Engineer: The target is a PIN domain nuclease from Actinomycetes: MRLLVDSHVLLWLLYEPERIGPDAIRAIEQSESVAVSVASLWELTLKHRAGKLLPAPTELAEGIDALALDELPLLRRHVVAMRDVVLPHGDPFDAVLIAQAQSEARTFVTADRMLIASRYEAIDVRR

The starting binder is an antibody Fv: VH: QITLKESGPTLVKPTQTLTLTCTFSGFSLTTSAVAMSWIRQPPGKALEWLALIYGDDSTRNNPSLKSRLTVTKDTSKNQVVLTMTNMDPVDTATYYCARASKYPSFDYWGQGTLVTVSS VL: DIQMTQSPSSLSTSVGDRVTITCRASQGIDTFLAWYQQKPGKAPKLLIYEADILQSGVASRFSGSGSGTDFTFTISSLQPEDVATYFCQQYDDMPLTFGQGTKLEIK

Computed backbone of the complex, before any changes:
Amino acid sequence: MRLLVDSHVLLWLLYEPERIGPDAIRAIEQSESVAVSVASLWELTLKHRAGKLLPAPTELAEGIDALALDELPLLRRHVVAMRDVVLPHGDPFDAVLIAQAQSEARTFVTADRMLIASRYEAIDVRR
Amino acid sequence: QITLKESGPTLVKPTQTLTLTCTFSGFSLTTSAVAMSWIRQPPGKALEWLALIYGDDSTRNNPSLKSRLTVTKDTSKNQVVLTMTNMDPVDTATYYCARASKYPSFDYWGQGTLVTVSS
Amino acid sequence: DIQMTQSPSSLSTSVGDRVTITCRASQGIDTFLAWYQQKPGKAPKLLIYEADILQSGVASRFSGSGSGTDFTFTISSLQPEDVATYFCQQYDDMPLTFGQGTKLEIK
Repeated sequence: MRLLVDSHVLLWLLYEPERIGPDAIRAIEQSESVAVSVASLWELTLKHRAGKLLPAPTELAEGIDALALDELPLLRRHVVAMRDVVLPHGDPFDAVLIAQAQSEARTFVTADRMLIASRYEAIDVRR
Repeated sequence: QITLKESGPTLVKPTQTLTLTCTFSGFSLTTSAVAMSWIRQPPGKALEWLALIYGDDSTRNNPSLKSRLTVTKDTSKNQVVLTMTNMDPVDTATYYCARASKYPSFDYWGQGTLVTVSS
Repeated sequence: DIQMTQSPSSLSTSVGDRVTITCRASQGIDTFLAWYQQKPGKAPKLLIYEADILQSGVASRFSGSGSGTDFTFTISSLQPEDVATYFCQQYDDMPLTFGQGTKLEIK
């Protein structure tokens, strides 16, 4: 199984791994690949610049490397695929991550209950 | 075990400068993912955020207090120091230091120290 | 500055009751909201961050909900040790600001 984690799950992996549920830990441990999108690093960088998030982008990037997570670049095909993503909220970062997960045949991992309840396959990181 | 403790004077005269020290243990203040804050609570009133200092030495101060605030740290001593100039009786409050991790919400607090400003 | 307004200012209820406290922001703050408990003579204790995420080691009877401007804090079944002042804090924009608090007592 190949996974794509959202920005919130990345922060738990880096700083609060104890919040990750036992089923999600097994999925991560058994996976062939766990990826973090560049779009997630972009989102976290915007939050950091706004003062809403403490970790600096360089430290986030170093943490991604230390965890040996794969980088998923943001490609034209991902952006175009956002056109067909239907979500209850207009969060562009969630939309592009779902588009990337589908385009790259990765299973999305999230704590967001609305995304877990959506039509898109997702692993609940709390489980 | 994470602990924070405020120390400094409990009585200050108007116009004097207040210096408070927060001594912490159980974590390092060396990365941007962790920050220390000074927060005060006037008797019977809401908490007021004063300042935030990050592990990379960058700071954020409450603009309502303008240039009255300076926050510094000494990582070799596990200390963060608040300096507040030109104290006034309206500055009478309990002063807390608090830790933030990943978000500017405060997961550990010191016990607080009451600072009274009167002539 | 973002003002945080809590309701009610005080509340007296019985052990086992469901307690609800609300917090309203003067502008949208997304989910960048925390809830704290403060007992007399003690420092605040973080209960909830990101509006609905329970801090590690906090009892499951505490919960939060909301986004934007309207937020709710709930104690599902009040316990004697829950007597305290509760307040919210926004961290969407600087300066960080706190609600005035809700004093919770047992009848």

Where do they meet?

Analyst: Numbering runs sequentially along each chain. On the target, the site includes a loop from G51 to A56, along with Y15, E16, R19, K47 and E59. Heavy CDR-H3 lies against that loop, while heavy S32 and A33 cover target P55 and its surroundings. Light F32 and D92 meet target K52, and light Y49 reaches target E16 and R19. All structures and effects on binding here are computational predictions, not measurements.

Engineer: With the start as our reference, is heavy Y103F a favourable change?

Analyst: It is predicted to be neutral. Either ring at this CDR-H3 position rests against target L53, so the hydroxyl seems dispensable here. Heavy R60 gains a hydrogen bond to the backbone of target R49, without evident benefit. The reference stays.

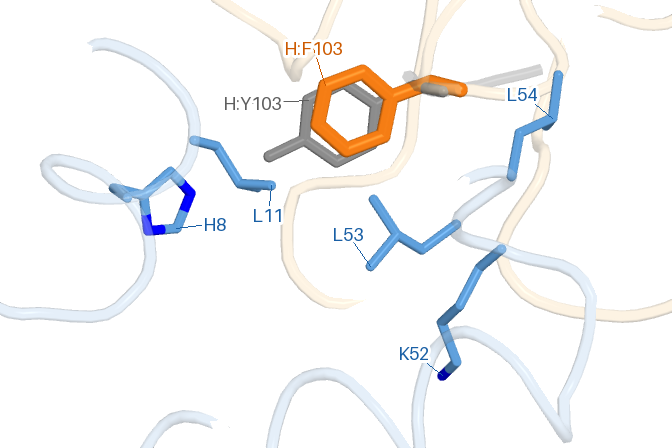
Heavy Y103F, with the old side chain gray, the new one orange, and target H8, L11, K52, L53 and L54 blue. Throughout, dashed lines are the polar contacts of just the one model drawn; a bond that most other predictions lack is treated as absent in the text.

Engineer: Which direction does affinity move with light L54R?

Analyst: Nowhere; predicted affinity stays put. This CDR-L2 residue loses its backbone hydrogen bond to target R19, and light Y49 stops leaning on that arginine. New contacts elsewhere, including light M94 against target G51, may compensate, or the lost ones may matter little.

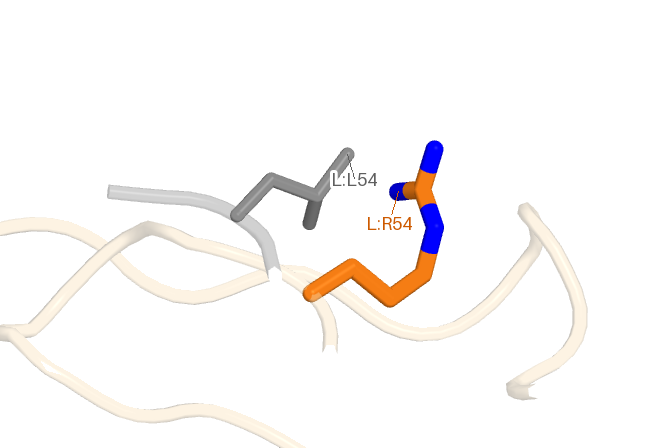
Light L54R, with no target residue near enough to draw.

Engineer: Which way does binding move with heavy K102W/light S56Q?

Analyst: Downward, as modelled, so neither is kept. In CDR-H3, tryptophan retains the backbone hydrogen bond to target L54 and the contact with Y15, trading a salt bridge to target E16 for packing against L11, E16 and P55. Light Q56 only grazes the target. Meanwhile, heavy P104 loses target L54, and light F32 loses target K47 and K52. The bulky ring may displace its neighbours, though the two substitutions aren't separated.

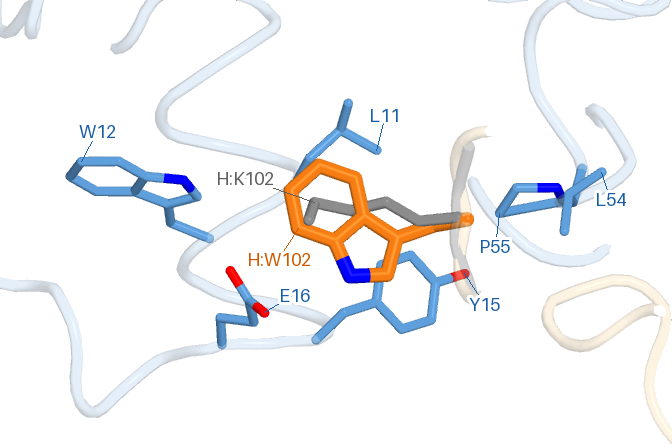
Heavy K102W among target L11, W12, Y15, E16, L54 and P55.

Engineer: Would the antibody bind better or worse after light Y49D?

Analyst: Neither; it is expected to be similar. This framework tyrosine hydrogen-bonds to target E16 and R19, while the shorter aspartate makes no lasting contact. Those bonds apparently contribute little, perhaps because water can replace them.

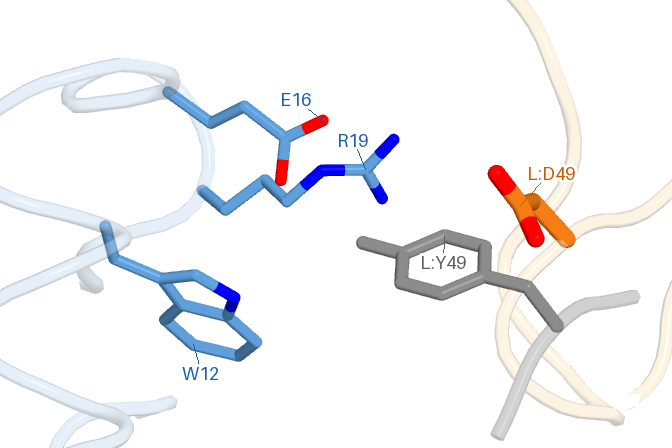
Light Y49D with target W12, E16 and R19.

Engineer: Is light L54Q favourable?

Analyst: It is computed to be neither favourable nor harmful. Glutamine keeps leucine's hydrogen bond to target R19, which comes from the binder's backbone and so doesn't directly use the side chain.

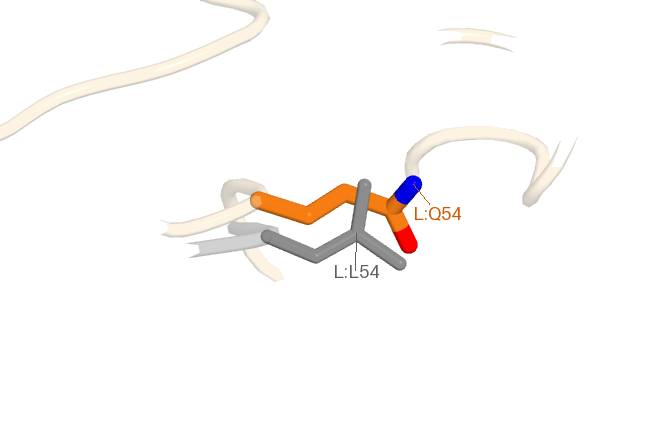
Light L54Q, with no target residue close enough to appear.

Engineer: Where does affinity go with light M94F?

Analyst: Upward, by prediction, and this variant becomes the reference. Methionine in CDR-L3 only brushes target G51, whereas phenylalanine settles against it. Glycine has no side chain, so its exposed backbone plausibly suits a flat ring. The gain comes despite heavy P104 losing contact with target L54.

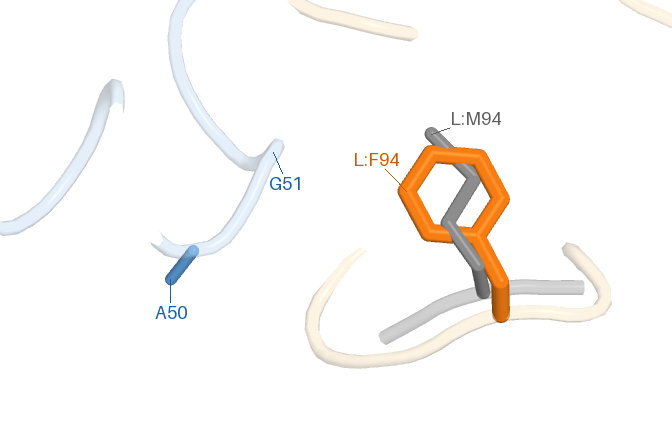
Light M94F beside target A50 and G51.

Engineer: Which direction does binding take with heavy Y54I?

Analyst: Modelled binding stays flat. The CDR-H2 tyrosine lies against target L54, which isoleucine scarcely reaches. Heavy T31 also loses a hydrogen bond to target E59, while light D92 gains one to target K52. The aromatic ring doesn't seem essential, but the reference is unchanged.

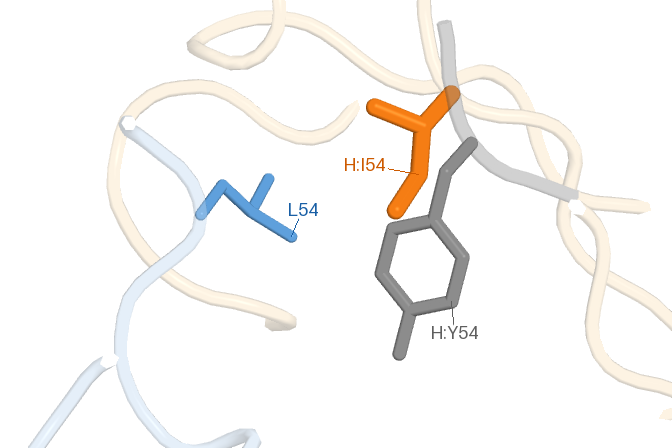
Heavy Y54I next to target L54.

Engineer: Better or worse after light S56Y?

Analyst: Neither, according to the prediction. Serine in CDR-L2 skims target R19; tyrosine rests on target E18, while light Y49 loses its packing with target R19. That looks like one peripheral contact exchanged for another.

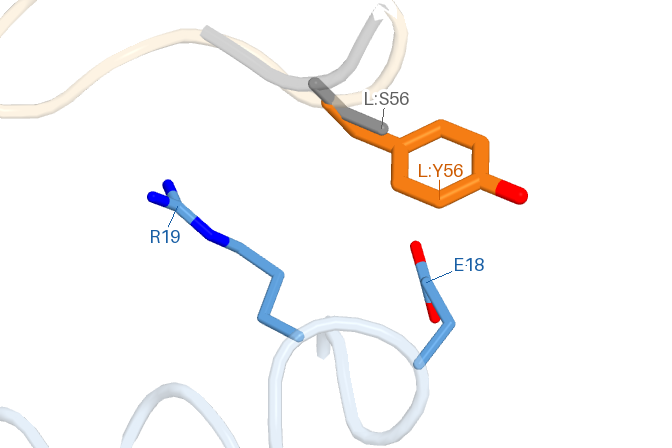
Light S56Y with target E18 and R19.

Engineer: Could you say whether heavy K102L is favourable?

Analyst: Yes, it is predicted to be favourable, and it joins light M94F in the reference. Leucine gives up the salt bridge to target E16, keeps the contact with target Y15 and the backbone bond to target L54, and adds packing against target P55. Heavy Y103 also gains a hydrogen bond to target H8, while light L54 loses its bond to target R19. I infer that the tyrosine and proline rings suit a medium-sized hydrophobic residue better than a charge, which is costly to strip of water.

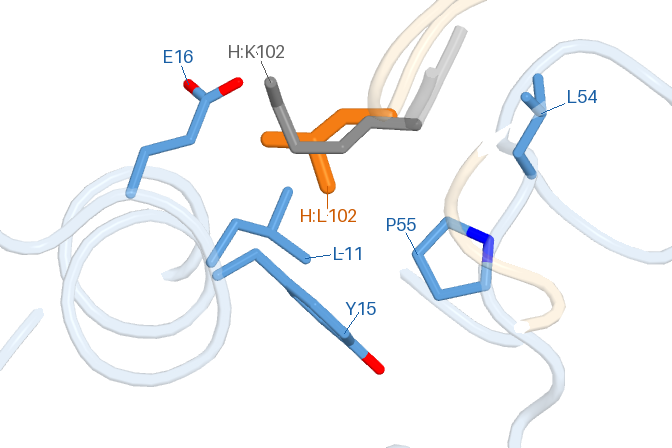
Heavy K102L among target L11, Y15, E16, L54 and P55.

Engineer: Which direction does affinity move with light E50S?

Analyst: Computed affinity holds steady. Serine removes this CDR-L2 position's salt bridge to target K47 and makes no stable contact. However, light D52 pairs with target R113 and heavy Y103 meets target L11, which may offset the loss. The reference keeps glutamate.

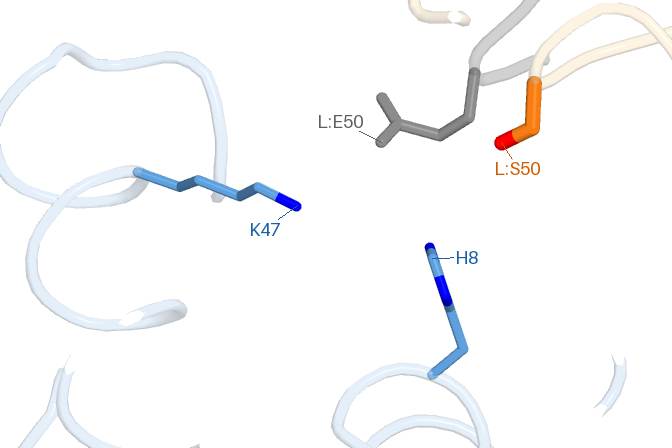
Light E50S with target H8 and K47.

Engineer: Which way does binding go with heavy A33L?

Analyst: Downward, in the prediction, so alanine stays. Both residues touch target Y15 and P55 from CDR-H1, but with leucine the neighbours suffer. Heavy S32 loses its packing with target P55 and its hydrogen bond to the backbone of A56, and heavy T31 loses its bond to target E59. The larger side chain probably props the loop away, and new light-chain hydrogen bonds don't make up for it.

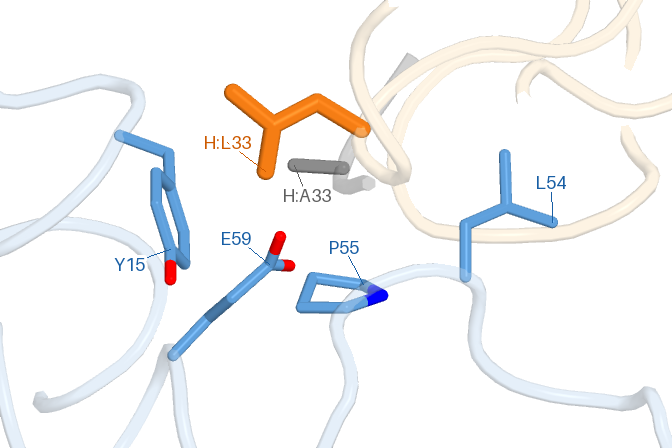
Heavy A33L with target Y15, L54, P55 and E59.

Engineer: Would it bind better or worse after heavy Y54Q/S101F?

Analyst: Better, as modelled, and both enter the reference. Heavy Q54 still lies against target L54 and adds a hydrogen bond to its backbone. In CDR-H3, heavy F101 replaces serine's hydrogen bond to target E16 with packing across Y15 and E16. Some contacts disappear, including heavy A35 with target L54 and heavy Y103 with target H8. Either the backbone bond or the ring's coverage could explain the gain; neither substitution appears alone.

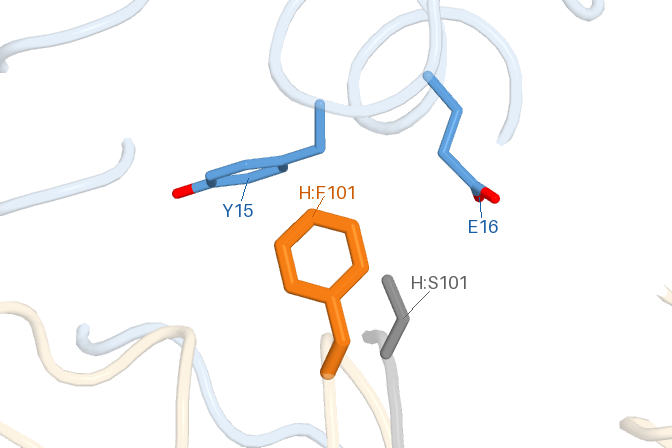
Heavy S101F beside target Y15 and E16.

Engineer: Is heavy A100F a favourable change?

Analyst: No, it is predicted to be strongly unfavourable. Alanine in CDR-H3 hardly reaches target L54. Phenylalanine presses against it, but heavy Q54 loses its own packing there, and a salt bridge from light E50 to target K47 is no rescue. Crowding is plausible, although the contacts alone don't explain so large a drop. Alanine stays.

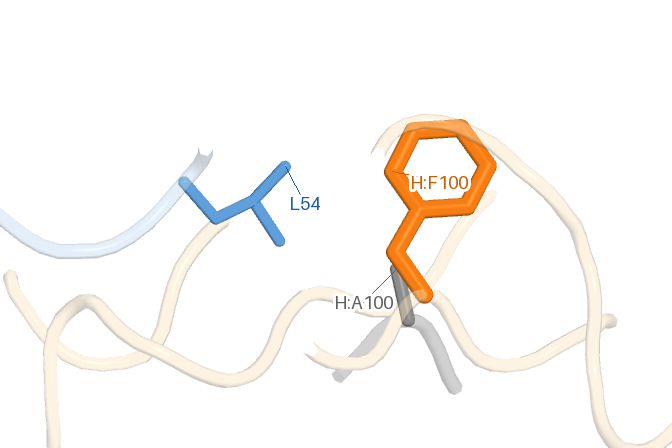
Heavy A100F next to target L54.

Engineer: Where does affinity move with light I53V?

Analyst: Nowhere, by prediction. Isoleucine in CDR-L2 only grazes target R19, and the shorter valine has no consistent contact, so there seems little to lose.

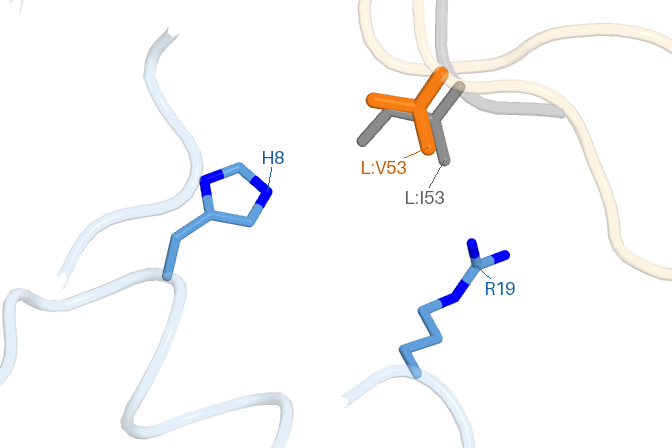
Light I53V with target H8 and R19.

Engineer: Which direction does binding move with heavy L102N?

Analyst: Sharply downward, as computed, so leucine stays. Asparagine preserves the backbone bond to target L54 but loses the packing against target Y15, E16 and P55. Heavy D56 also ends up near the like-charged target E59. Since asparagine is roughly leucine's size, this suggests that the position needs nonpolar character as well as fit.

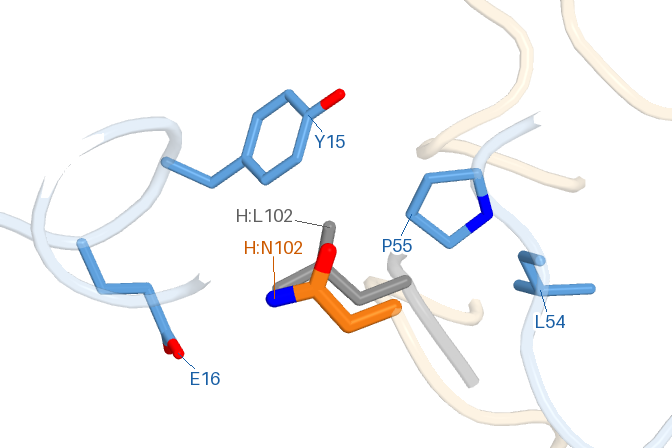
Heavy L102N with target Y15, E16, L54 and P55.

Engineer: Which variant ranks highest overall?

Analyst: The one carrying heavy Y54Q/S101F/K102L and light M94F. It is predicted to bind far better than the start, with a confidently modelled interface: VH: QITLKESGPTLVKPTQTLTLTCTFSGFSLTTSAVAMSWIRQPPGKALEWLALIQGDDSTRNNPSLKSRLTVTKDTSKNQVVLTMTNMDPVDTATYYCARAFLYPSFDYWGQGTLVTVSS VL: DIQMTQSPSSLSTSVGDRVTITCRASQGIDTFLAWYQQKPGKAPKLLIYEADILQSGVASRFSGSGSGTDFTFTISSLQPEDVATYFCQQYDDFPLTFGQGTKLEIK

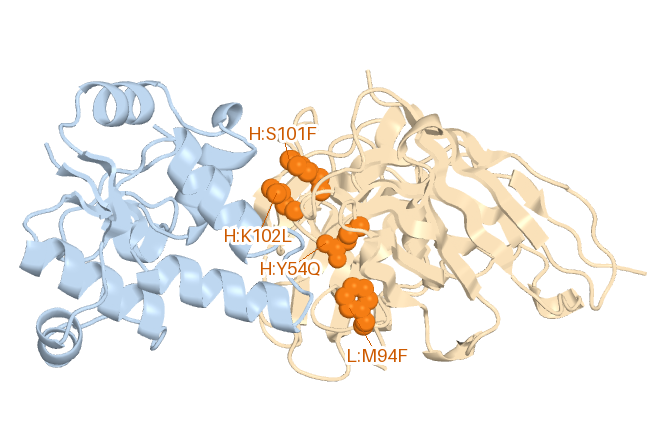
The final complex, with the target pale blue, the binder pale orange, and side chains that differ from the start as orange spheres.

Engineer: What does this target want from a binder?

Analyst: The predictions favour nonpolar cover over target Y15 and the G51 to A56 loop, together with hydrogen bonds to that loop's backbone. At heavy 102, they prefer leucine to lysine or asparagine. They favour an aromatic ring at light 94 against target G51 and, as a pair, glutamine at heavy 54 with phenylalanine at heavy 101. Around these, heavy S32 bonds to target A56 and E59, either tyrosine or phenylalanine at heavy 103 covers target L53, and heavy P104 joins light F32 and the acidic light D92 around target K52.

They disfavour bulk at heavy 33 and 100, where alanine fares better, and possibly a residue as large as tryptophan at heavy 102. Single substitutions in and beside CDR-L2 make little predicted difference, even when they remove hydrogen bonds or a salt bridge. Above all, the predictions favour side chains that fit against the target loop and Y15 without crowding their neighbours.